Researcher: The target is an ankyrin repeat domain-containing protein from Roseobacteraceae: MRNVHAQRGQALKEDPPDIFKAARDNDILELRMAIEDGQSLQTTQIATGFTPVHVAAMRGSVTFIKVAMELDPDTSWMQDIALRTPFDHAAARRDREAMKYLHLAMYPGV

The starting nanobody, numbered sequentially, is: QVQLVESGGGLVQVGGSLRLSCVVSGSVSISAFIGWYRQAPGKRREMVADIIGDIGIYYAGSVKGRFTISRDNAKKTSYLQMNNVKPEDTGVYYCRLLRKKSYWGQGTQVTVSS

Structure prediction before any mutation:
Amino acid sequence: MRNVHAQRGQALKEDPPDIFKAARDNDILELRMAIEDGQSLQTTQIATGFTPVHVAAMRGSVTFIKVAMELDPDTSWMQDIALRTPFDHAAARRDREAMKYLHLAMYPGV
Amino acid sequence: QVQLVESGGGLVQVGGSLRLSCVVSGSVSISAFIGWYRQAPGKRREMVADIIGDIGIYYAGSVKGRFTISRDNAKKTSYLQMNNVKPEDTGVYYCRLLRKKSYWGQGTQVTVSS
Repeated sequence: MRNVHAQRGQALKEDPPDIFKAARDNDILELRMAIEDGQSLQTTQIATGFTPVHVAAMRGSVTFIKVAMELDPDTSWMQDIALRTPFDHAAARRDREAMKYLHLAMYPGV
Repeated sequence: QVQLVESGGGLVQVGGSLRLSCVVSGSVSISAFIGWYRQAPGKRREMVADIIGDIGIYYAGSVKGRFTISRDNAKKTSYLQMNNVKPEDTGVYYCRLLRKKSYWGQGTQVTVSS
């Protein structure tokens, strides 16, 4: 429960929002707070090239993916250092629902 | 290009009702984060009602039980039903769509007269 402004005790010290934590935990309230804090769905982790949507796909965070594709669908095409998109990670898990939302974002209008 | 247009504001008597509408245009959906804010003269803009995806609807304490937010995703329209209005509800009401950033409408004036 330390997920609002990291300051100190009680209402005084809470963790700042974290868009990657939101992705790991399938937490769209945290996602909303992260976006309002100025964080971006296009941010990448240096070592892997993972965006938050990559992490969500790897974790099966389908609600996060659904919302993220509405907020910033272009991230569906971003590649990590292994040249994999979030769709490739969802496919590795055989996560049909995540694959559906990612595919719709990658190929809109058909 | 995303545009938000509020309508339905105007003069309403204390205890009356008013329905605001926000139409969103552009190649966007409103099903994630859409809400209503208001700003009274000399005050900061405050949240009135907020829809968080499919998980919940949140209201400011001062309007809970009197106002109802809803949306029609197909029409890309959000509604704010204002019942039992009070003088402190006077202000400019803004629709906000949160995507990569906040998109705001121009606002619609609500004036509660005694």

Modeller: Every structure and outcome here is a computed prediction rather than a laboratory measurement.

Researcher: What is the predicted binding consequence of p.Ser29Gly + p.Ile30Arg?

Modeller: Decline. The pose shifts, and both Ser29 and Ser31 in the binder's CDR1 give up their hydrogen bonds to target Glu70. The new arginine only grazes the target. The starting design remains the baseline.

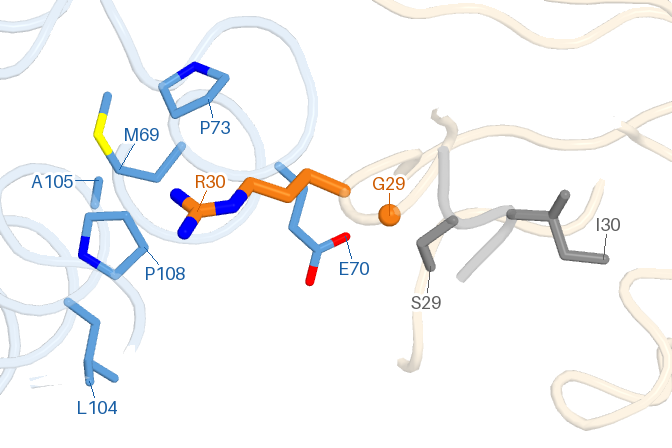
Mutations p.Ser29Gly + p.Ile30Arg near target Met69, Glu70 and Pro73, overlaid in the new pose, with old side chains gray, new ones orange and target residues blue. In every panel, a dashed line is a polar contact in that particular model; the text counts only contacts that most of the models share.

Researcher: Is p.Ala32Thr + p.Phe33Trp + p.Asp50Asn + p.Lys100Gln predicted to outperform the baseline?

Modeller: No, it underperforms badly, with no reliable pose. In the baseline, binder Phe33 rests against target Arg32, Val67 and Leu71, and binder Asp50 pairs with that arginine. Both change here, but blame cannot be divided among four mutations.

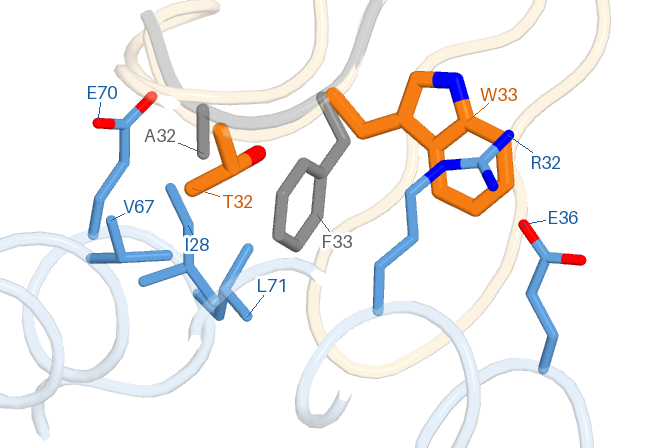
Mutations p.Ala32Thr + p.Phe33Trp on the earlier pose, near target Arg32, Val67 and Glu70.

Researcher: Is p.Ala32Gly + p.Gly56Ile likely to reinforce the interaction?

Modeller: Yes, likely greatly reinforced, and this candidate becomes the baseline. Neither new residue makes much contact, but the pose shifts. Binder Phe33 gains target Ile28, binder Met47 reaches target Arg32, and binder Ile52 moves onto target Val67, while the CDR1 serines lose their hydrogen bonds. The mutations may help the loops settle differently, though neither is isolated.

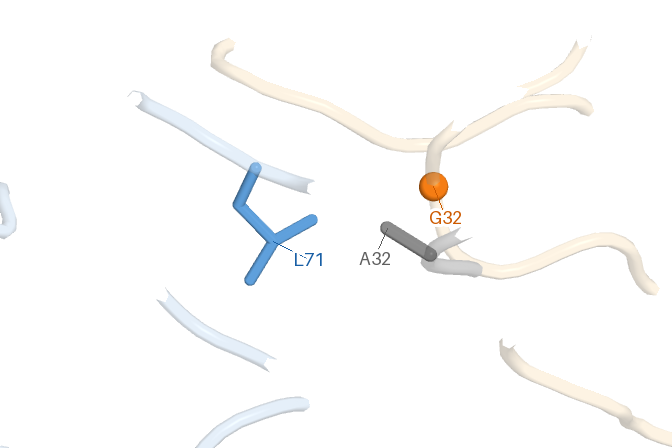
Mutation p.Ala32Gly beside target Leu71, overlaid in the new pose.

Researcher: What is expected of p.Ile52Phe + p.Ile55Tyr + p.Arg96Ile + p.Lys100Ser?

Modeller: Decline. The new tyrosine hydrogen-bonds to target Lys66, but salt bridges from binder Asp54, Arg96 and Lys100 to target Lys66, Glu36 and Asp72, respectively, disappear. Aromatic packing apparently fails to compensate.

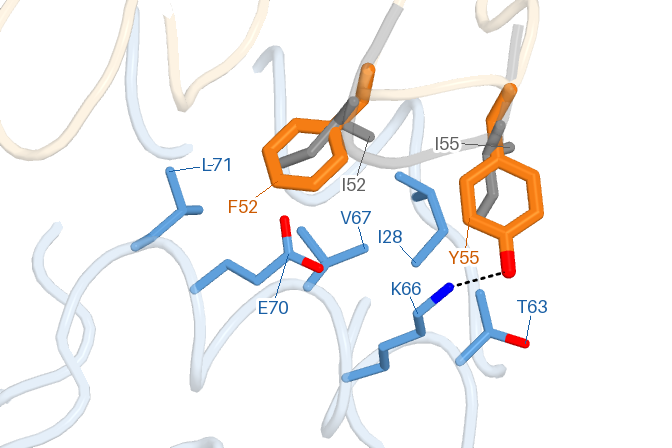
Mutations p.Ile52Phe + p.Ile55Tyr near target Thr63, Lys66 and Val67.

Researcher: Is it correct that p.Phe33Val + p.Ile52Tyr beats the baseline in predicted binding?

Modeller: Incorrect; it falls far short and cannot be placed confidently. Valine may be too small to span target Ile28, Arg32, Val67 and Leu71 as the phenyl ring does, and tyrosine may crowd the same patch.

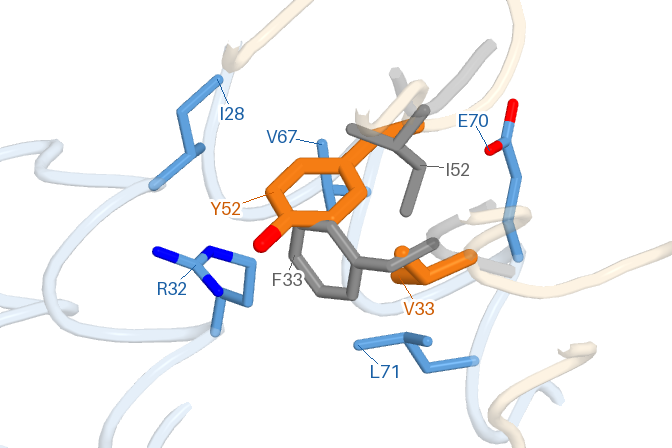
Mutations p.Phe33Val + p.Ile52Tyr near target Ile28, Val67 and Leu71.

Researcher: Is p.Ser31Lys + p.Phe33Leu + p.Leu98Ser + p.Arg99Ser likely to strengthen binding?

Modeller: No, binding is likely much weakened, and the pose is uncertain. Besides its aromatic ring, the binder loses CDR3's Leu98, whose packing against target Arg32, Ile35 and Glu36 a small polar serine probably cannot reproduce.

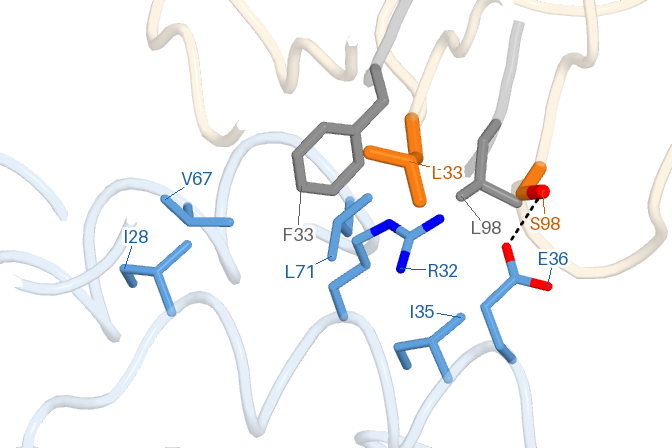
Mutations p.Phe33Leu + p.Leu98Ser near target Arg32, Ile35 and Glu36.

Researcher: Briefly, what is the modelled consequence of p.Phe33Gln + p.Lys100Asn?

Modeller: Steep decline, without a dependable pose. Polar glutamine seems ill suited to a largely hydrophobic patch, and neutral asparagine cannot keep the salt bridge to target Asp72.

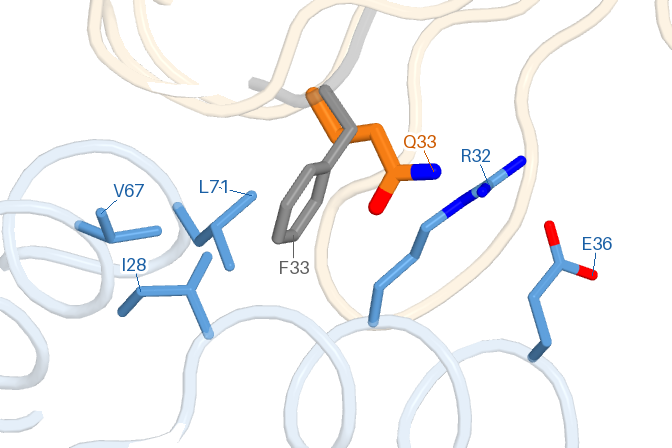
Mutation p.Phe33Gln near target Ile28, Arg32, Val67 and Leu71.

Researcher: Does p.Gly32Pro + p.Asp54Glu outperform the baseline in the predictions?

Modeller: No, it substantially underperforms. The glutamate preserves the bridge to target Lys66, but the pose shifts: proline now lies against target Val67 and Leu71, and binder Ile52 loses both. The rigid proline may be displacing a better packing partner.

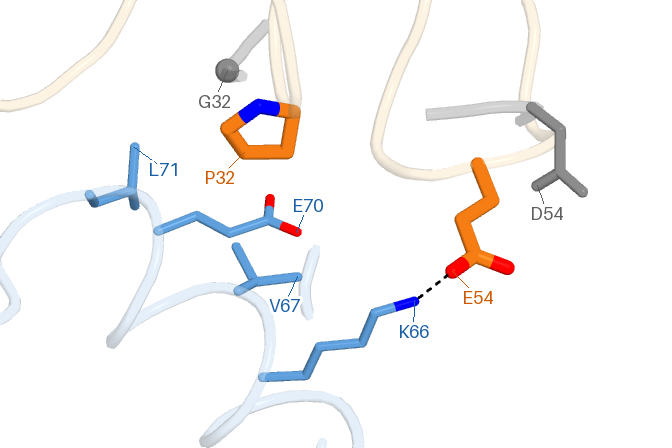
Mutations p.Gly32Pro + p.Asp54Glu near target Lys66, Val67 and Leu71, overlaid in the new pose.

Researcher: Is the interaction likely to be reinforced by p.Ile52Met + p.Arg96Tyr?

Modeller: No, likely severely undermined. Methionine retains contact with target Val67 and Leu71. Tyrosine removes a positive charge beside target Arg32 but sacrifices the salt bridge to target Glu36, which may matter more, even though binder Tyr37 gains hydrogen bonds to both.

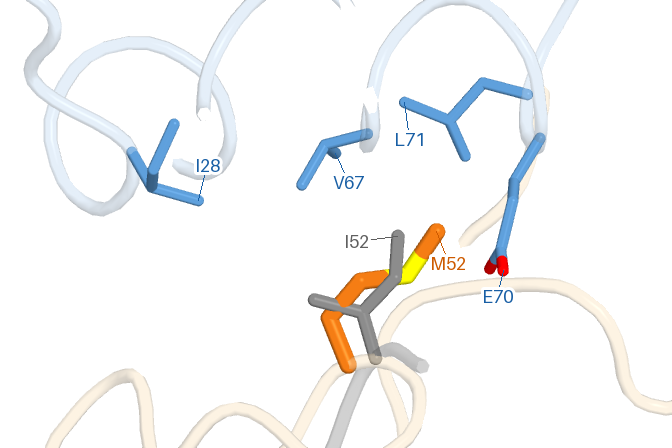
Mutation p.Ile52Met near target Val67, Glu70 and Leu71.

Researcher: Sum up the predicted effect of p.Asp50Glu + p.Ile52Leu + p.Arg96Asn + p.Leu98Val.

Modeller: Large decline. The longer glutamate pairs with target Arg8 as well as Arg32, but the bridges to target Glu36 and Lys66 go. Packing also thins, with binder Leu52 holding only target Val67 and binder Val98 only target Ile35.

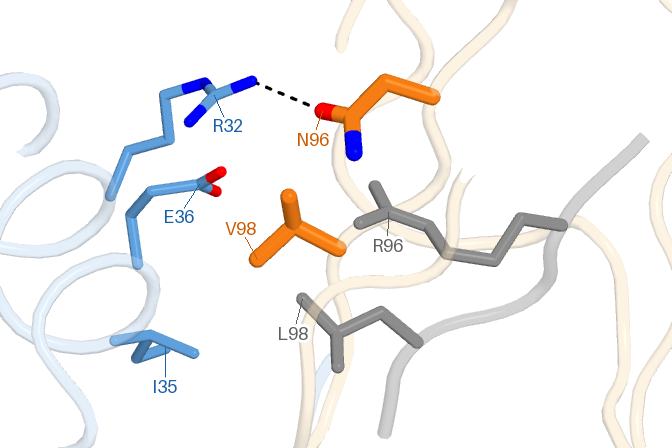
Mutations p.Arg96Asn + p.Leu98Val near target Arg32, Ile35 and Glu36.

Researcher: Is p.Gly53Val + p.Lys100Leu expected to bind better than the baseline?

Modeller: No, it is expected to underperform. Valine adds packing against target Glu70, but leucine finds no lasting partner where lysine pairs with target Asp72, and binder Met47 leaves target Arg32. Those losses plausibly outweigh the gain.

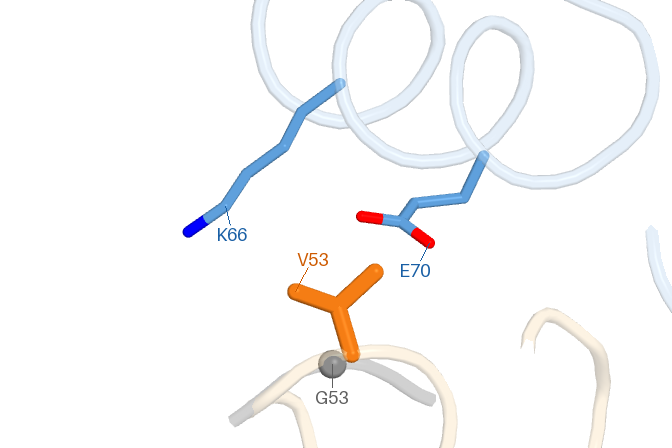
Mutation p.Gly53Val near target Lys66 and Glu70.

Researcher: Is p.Ile52Met + p.Gly53Asn + p.Asp54Glu + p.Lys100Arg likely to reinforce binding?

Modeller: No, it likely undermines it greatly. The arginine bridges target Asp72 and Asp74, but the pose shifts, leaving binder Asn53 and Glu54 without stable contacts and ending the pairing with target Lys66. Gains in CDR3 apparently do not cover losses in CDR2.

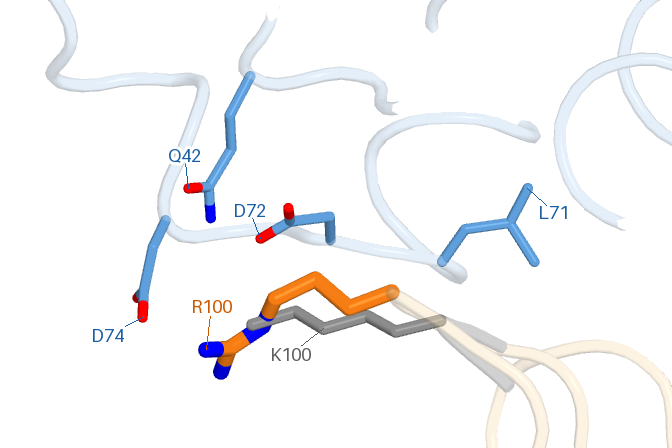
Mutation p.Lys100Arg near target Leu71, Asp72 and Asp74.

Researcher: In brief, what is predicted for p.Asp50Leu + p.Arg99Lys?

Modeller: Sharp decline, with no trustworthy pose. Leucine removes the acid that pairs with target Arg32. That seems a likelier cause than the charge-preserving swap at binder position 99, which only brushes the target in the baseline.

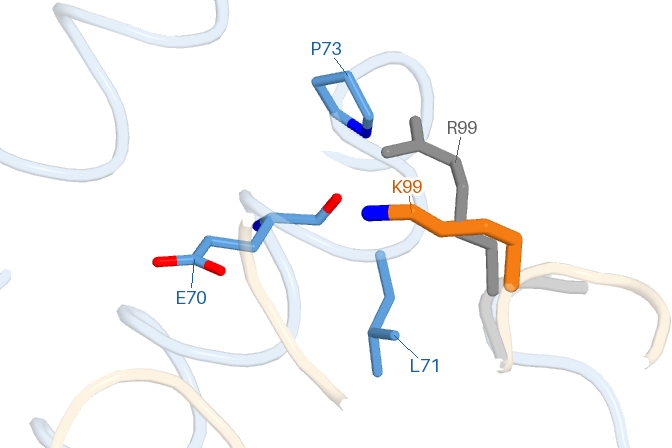
Mutation p.Arg99Lys on the earlier pose, near target Glu70, Leu71 and Pro73.

Researcher: Is it correct that p.Phe33Leu + p.Ile55His + p.Leu98Phe + p.Arg99Ser improves modelled binding?

Modeller: Incorrect; it does far worse, and its placement is unresolved. Binder positions 33 and 98 trade side chains and both stay hydrophobic, hinting that shape matters too, although the other mutations cloud that reading.

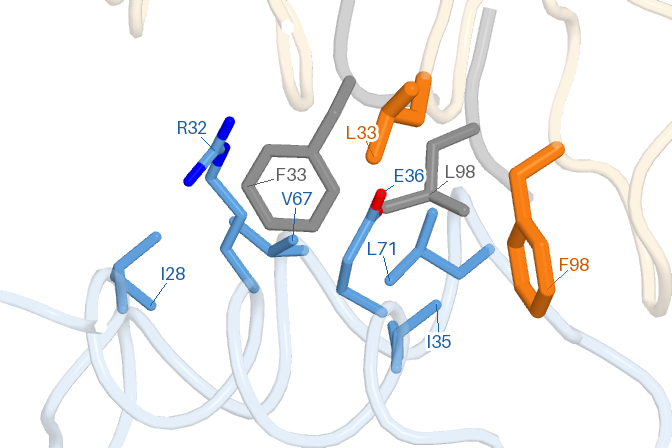
Mutations p.Phe33Leu + p.Leu98Phe near target Arg32, Ile35 and Leu71.

Researcher: Is the interaction likely to benefit from p.Ser31Asp + p.Phe33Ala + p.Tyr58Arg + p.Leu98Met?

Modeller: No, it likely suffers heavily, and no clear pose emerges. Alanine removes the central ring, while aspartate near target Glu70 and arginine near target Arg32 could each introduce repulsion.

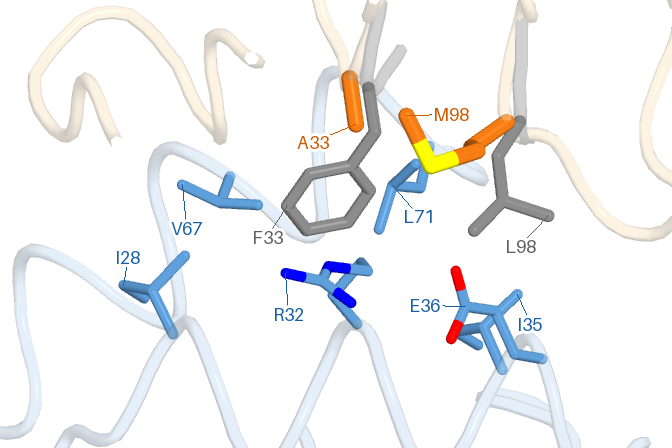
Mutations p.Phe33Ala + p.Leu98Met on the earlier pose, near target Ile28, Arg32 and Ile35.

Researcher: Describe the computed consequence of p.Ser31Tyr + p.Phe33Tyr.

Modeller: Major decline, with an uncertain pose. Binder position 33 gains only a hydroxyl, which may be costly to bury. Alternatively, the other tyrosine may be too bulky where serine meets target Glu70.

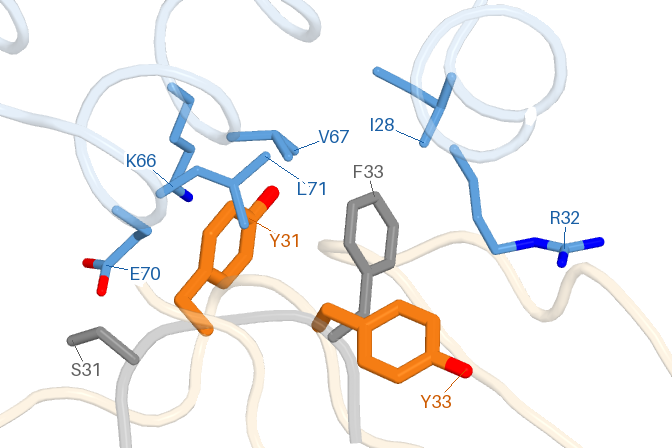
Mutations p.Ser31Tyr + p.Phe33Tyr near target Val67, Glu70 and Leu71.

Researcher: Is p.Phe33Ala + p.Asp50Gln + p.Leu98Trp + p.Arg99Val predicted to surpass the baseline?

Modeller: No, it trails by a wide margin and lacks a reliable pose. The ring, acid and leucine that surround target Arg32 all change together, probably dismantling that part of the interface.

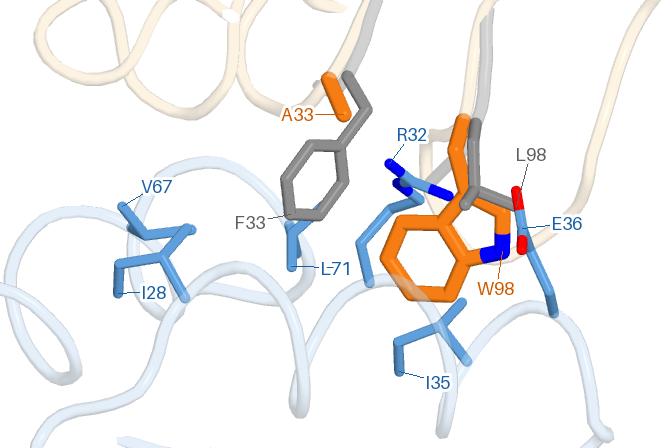
Mutations p.Phe33Ala + p.Leu98Trp on the earlier pose, near target Arg32, Ile35 and Glu36.

Researcher: Is p.Ser31Val + p.Ile52Phe likely to reinforce the interaction?

Modeller: No, likely undermined. Valine still meets target Glu70, and phenylalanine adds that residue to target Val67 and Leu71. The pose shifts, but the contacts do not explain the decline.

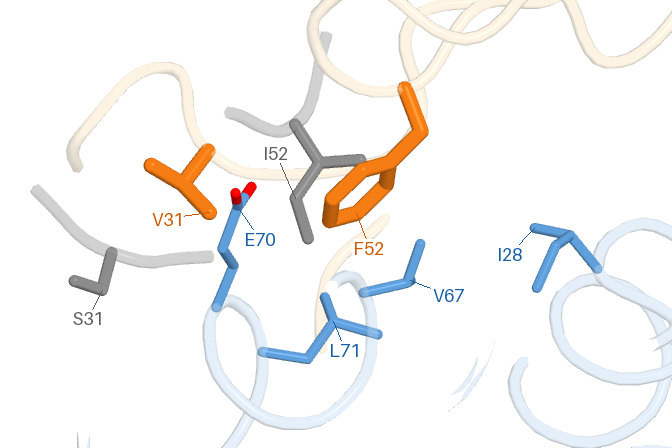
Mutations p.Ser31Val + p.Ile52Phe near target Val67, Glu70 and Leu71.

Researcher: What is predicted for p.Ile52Val + p.Ile55Thr + p.Arg99Lys + p.Ser102Glu?

Modeller: Improvement, so this candidate becomes the baseline. The smaller valine keeps target Val67, and lysine hydrogen-bonds to the backbone of target Glu70, while the threonine and glutamate make no sustained contact. The backbones of binder Gly32 and Gly53 also bond to target Glu70, and binder Ile56 replaces Ile57 against target Ile28. These gains may outweigh losing the bridge to target Lys66 and binder Met47's contact, but no single mutation can take the credit.

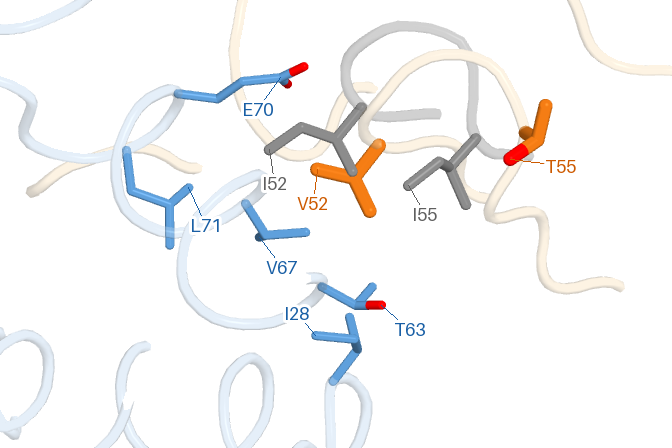
Mutations p.Ile52Val + p.Ile55Thr near target Ile28, Thr63, Val67 and Glu70.

Researcher: Which design is best overall?

Modeller: The one carrying p.Ala32Gly + p.Ile52Val + p.Ile55Thr + p.Gly56Ile + p.Arg99Lys + p.Ser102Glu, which has a confident interface and is predicted to bind far better than the start: QVQLVESGGGLVQVGGSLRLSCVVSGSVSISGFIGWYRQAPGKRREMVADIVGDTIIYYAGSVKGRFTISRDNAKKTSYLQMNNVKPEDTGVYYCRLLKKKEYWGQGTQVTVSS

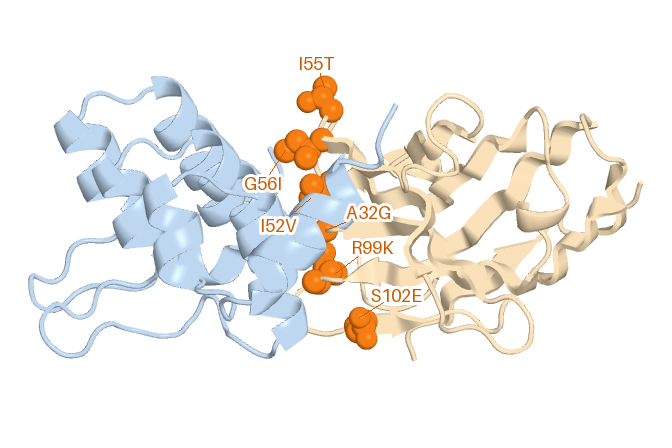
The whole final complex, with the target pale blue, the binder pale orange and side chains differing from the start as orange spheres.

Researcher: What does this target want from a binder?

Modeller: The predictions favor close hydrophobic packing on its helices: binder Phe33 against target Ile28, Arg32, Val67 and Leu71, binder Leu98 against target Ile35, and valine or isoleucine at binder position 52 against target Val67. Around that core they favor complementary charges, with binder Asp50 facing target Arg32, binder Arg96 facing target Glu36, and binder Lys100 beside target Asp72. In the best design, target Glu70 is held by the binder's Gly32 and Gly53 backbones, Lys99 and a salt bridge from framework Arg71.

They disfavor replacing binder Phe33 or neutralizing binder Asp50, since every such candidate loses a reliable pose. Phenylalanine or methionine at binder position 52, side chains on those two glycines, and replacements for binder Arg96 or Lys100 also accompany declines. All these mutations come in combinations, so each preference remains an inference.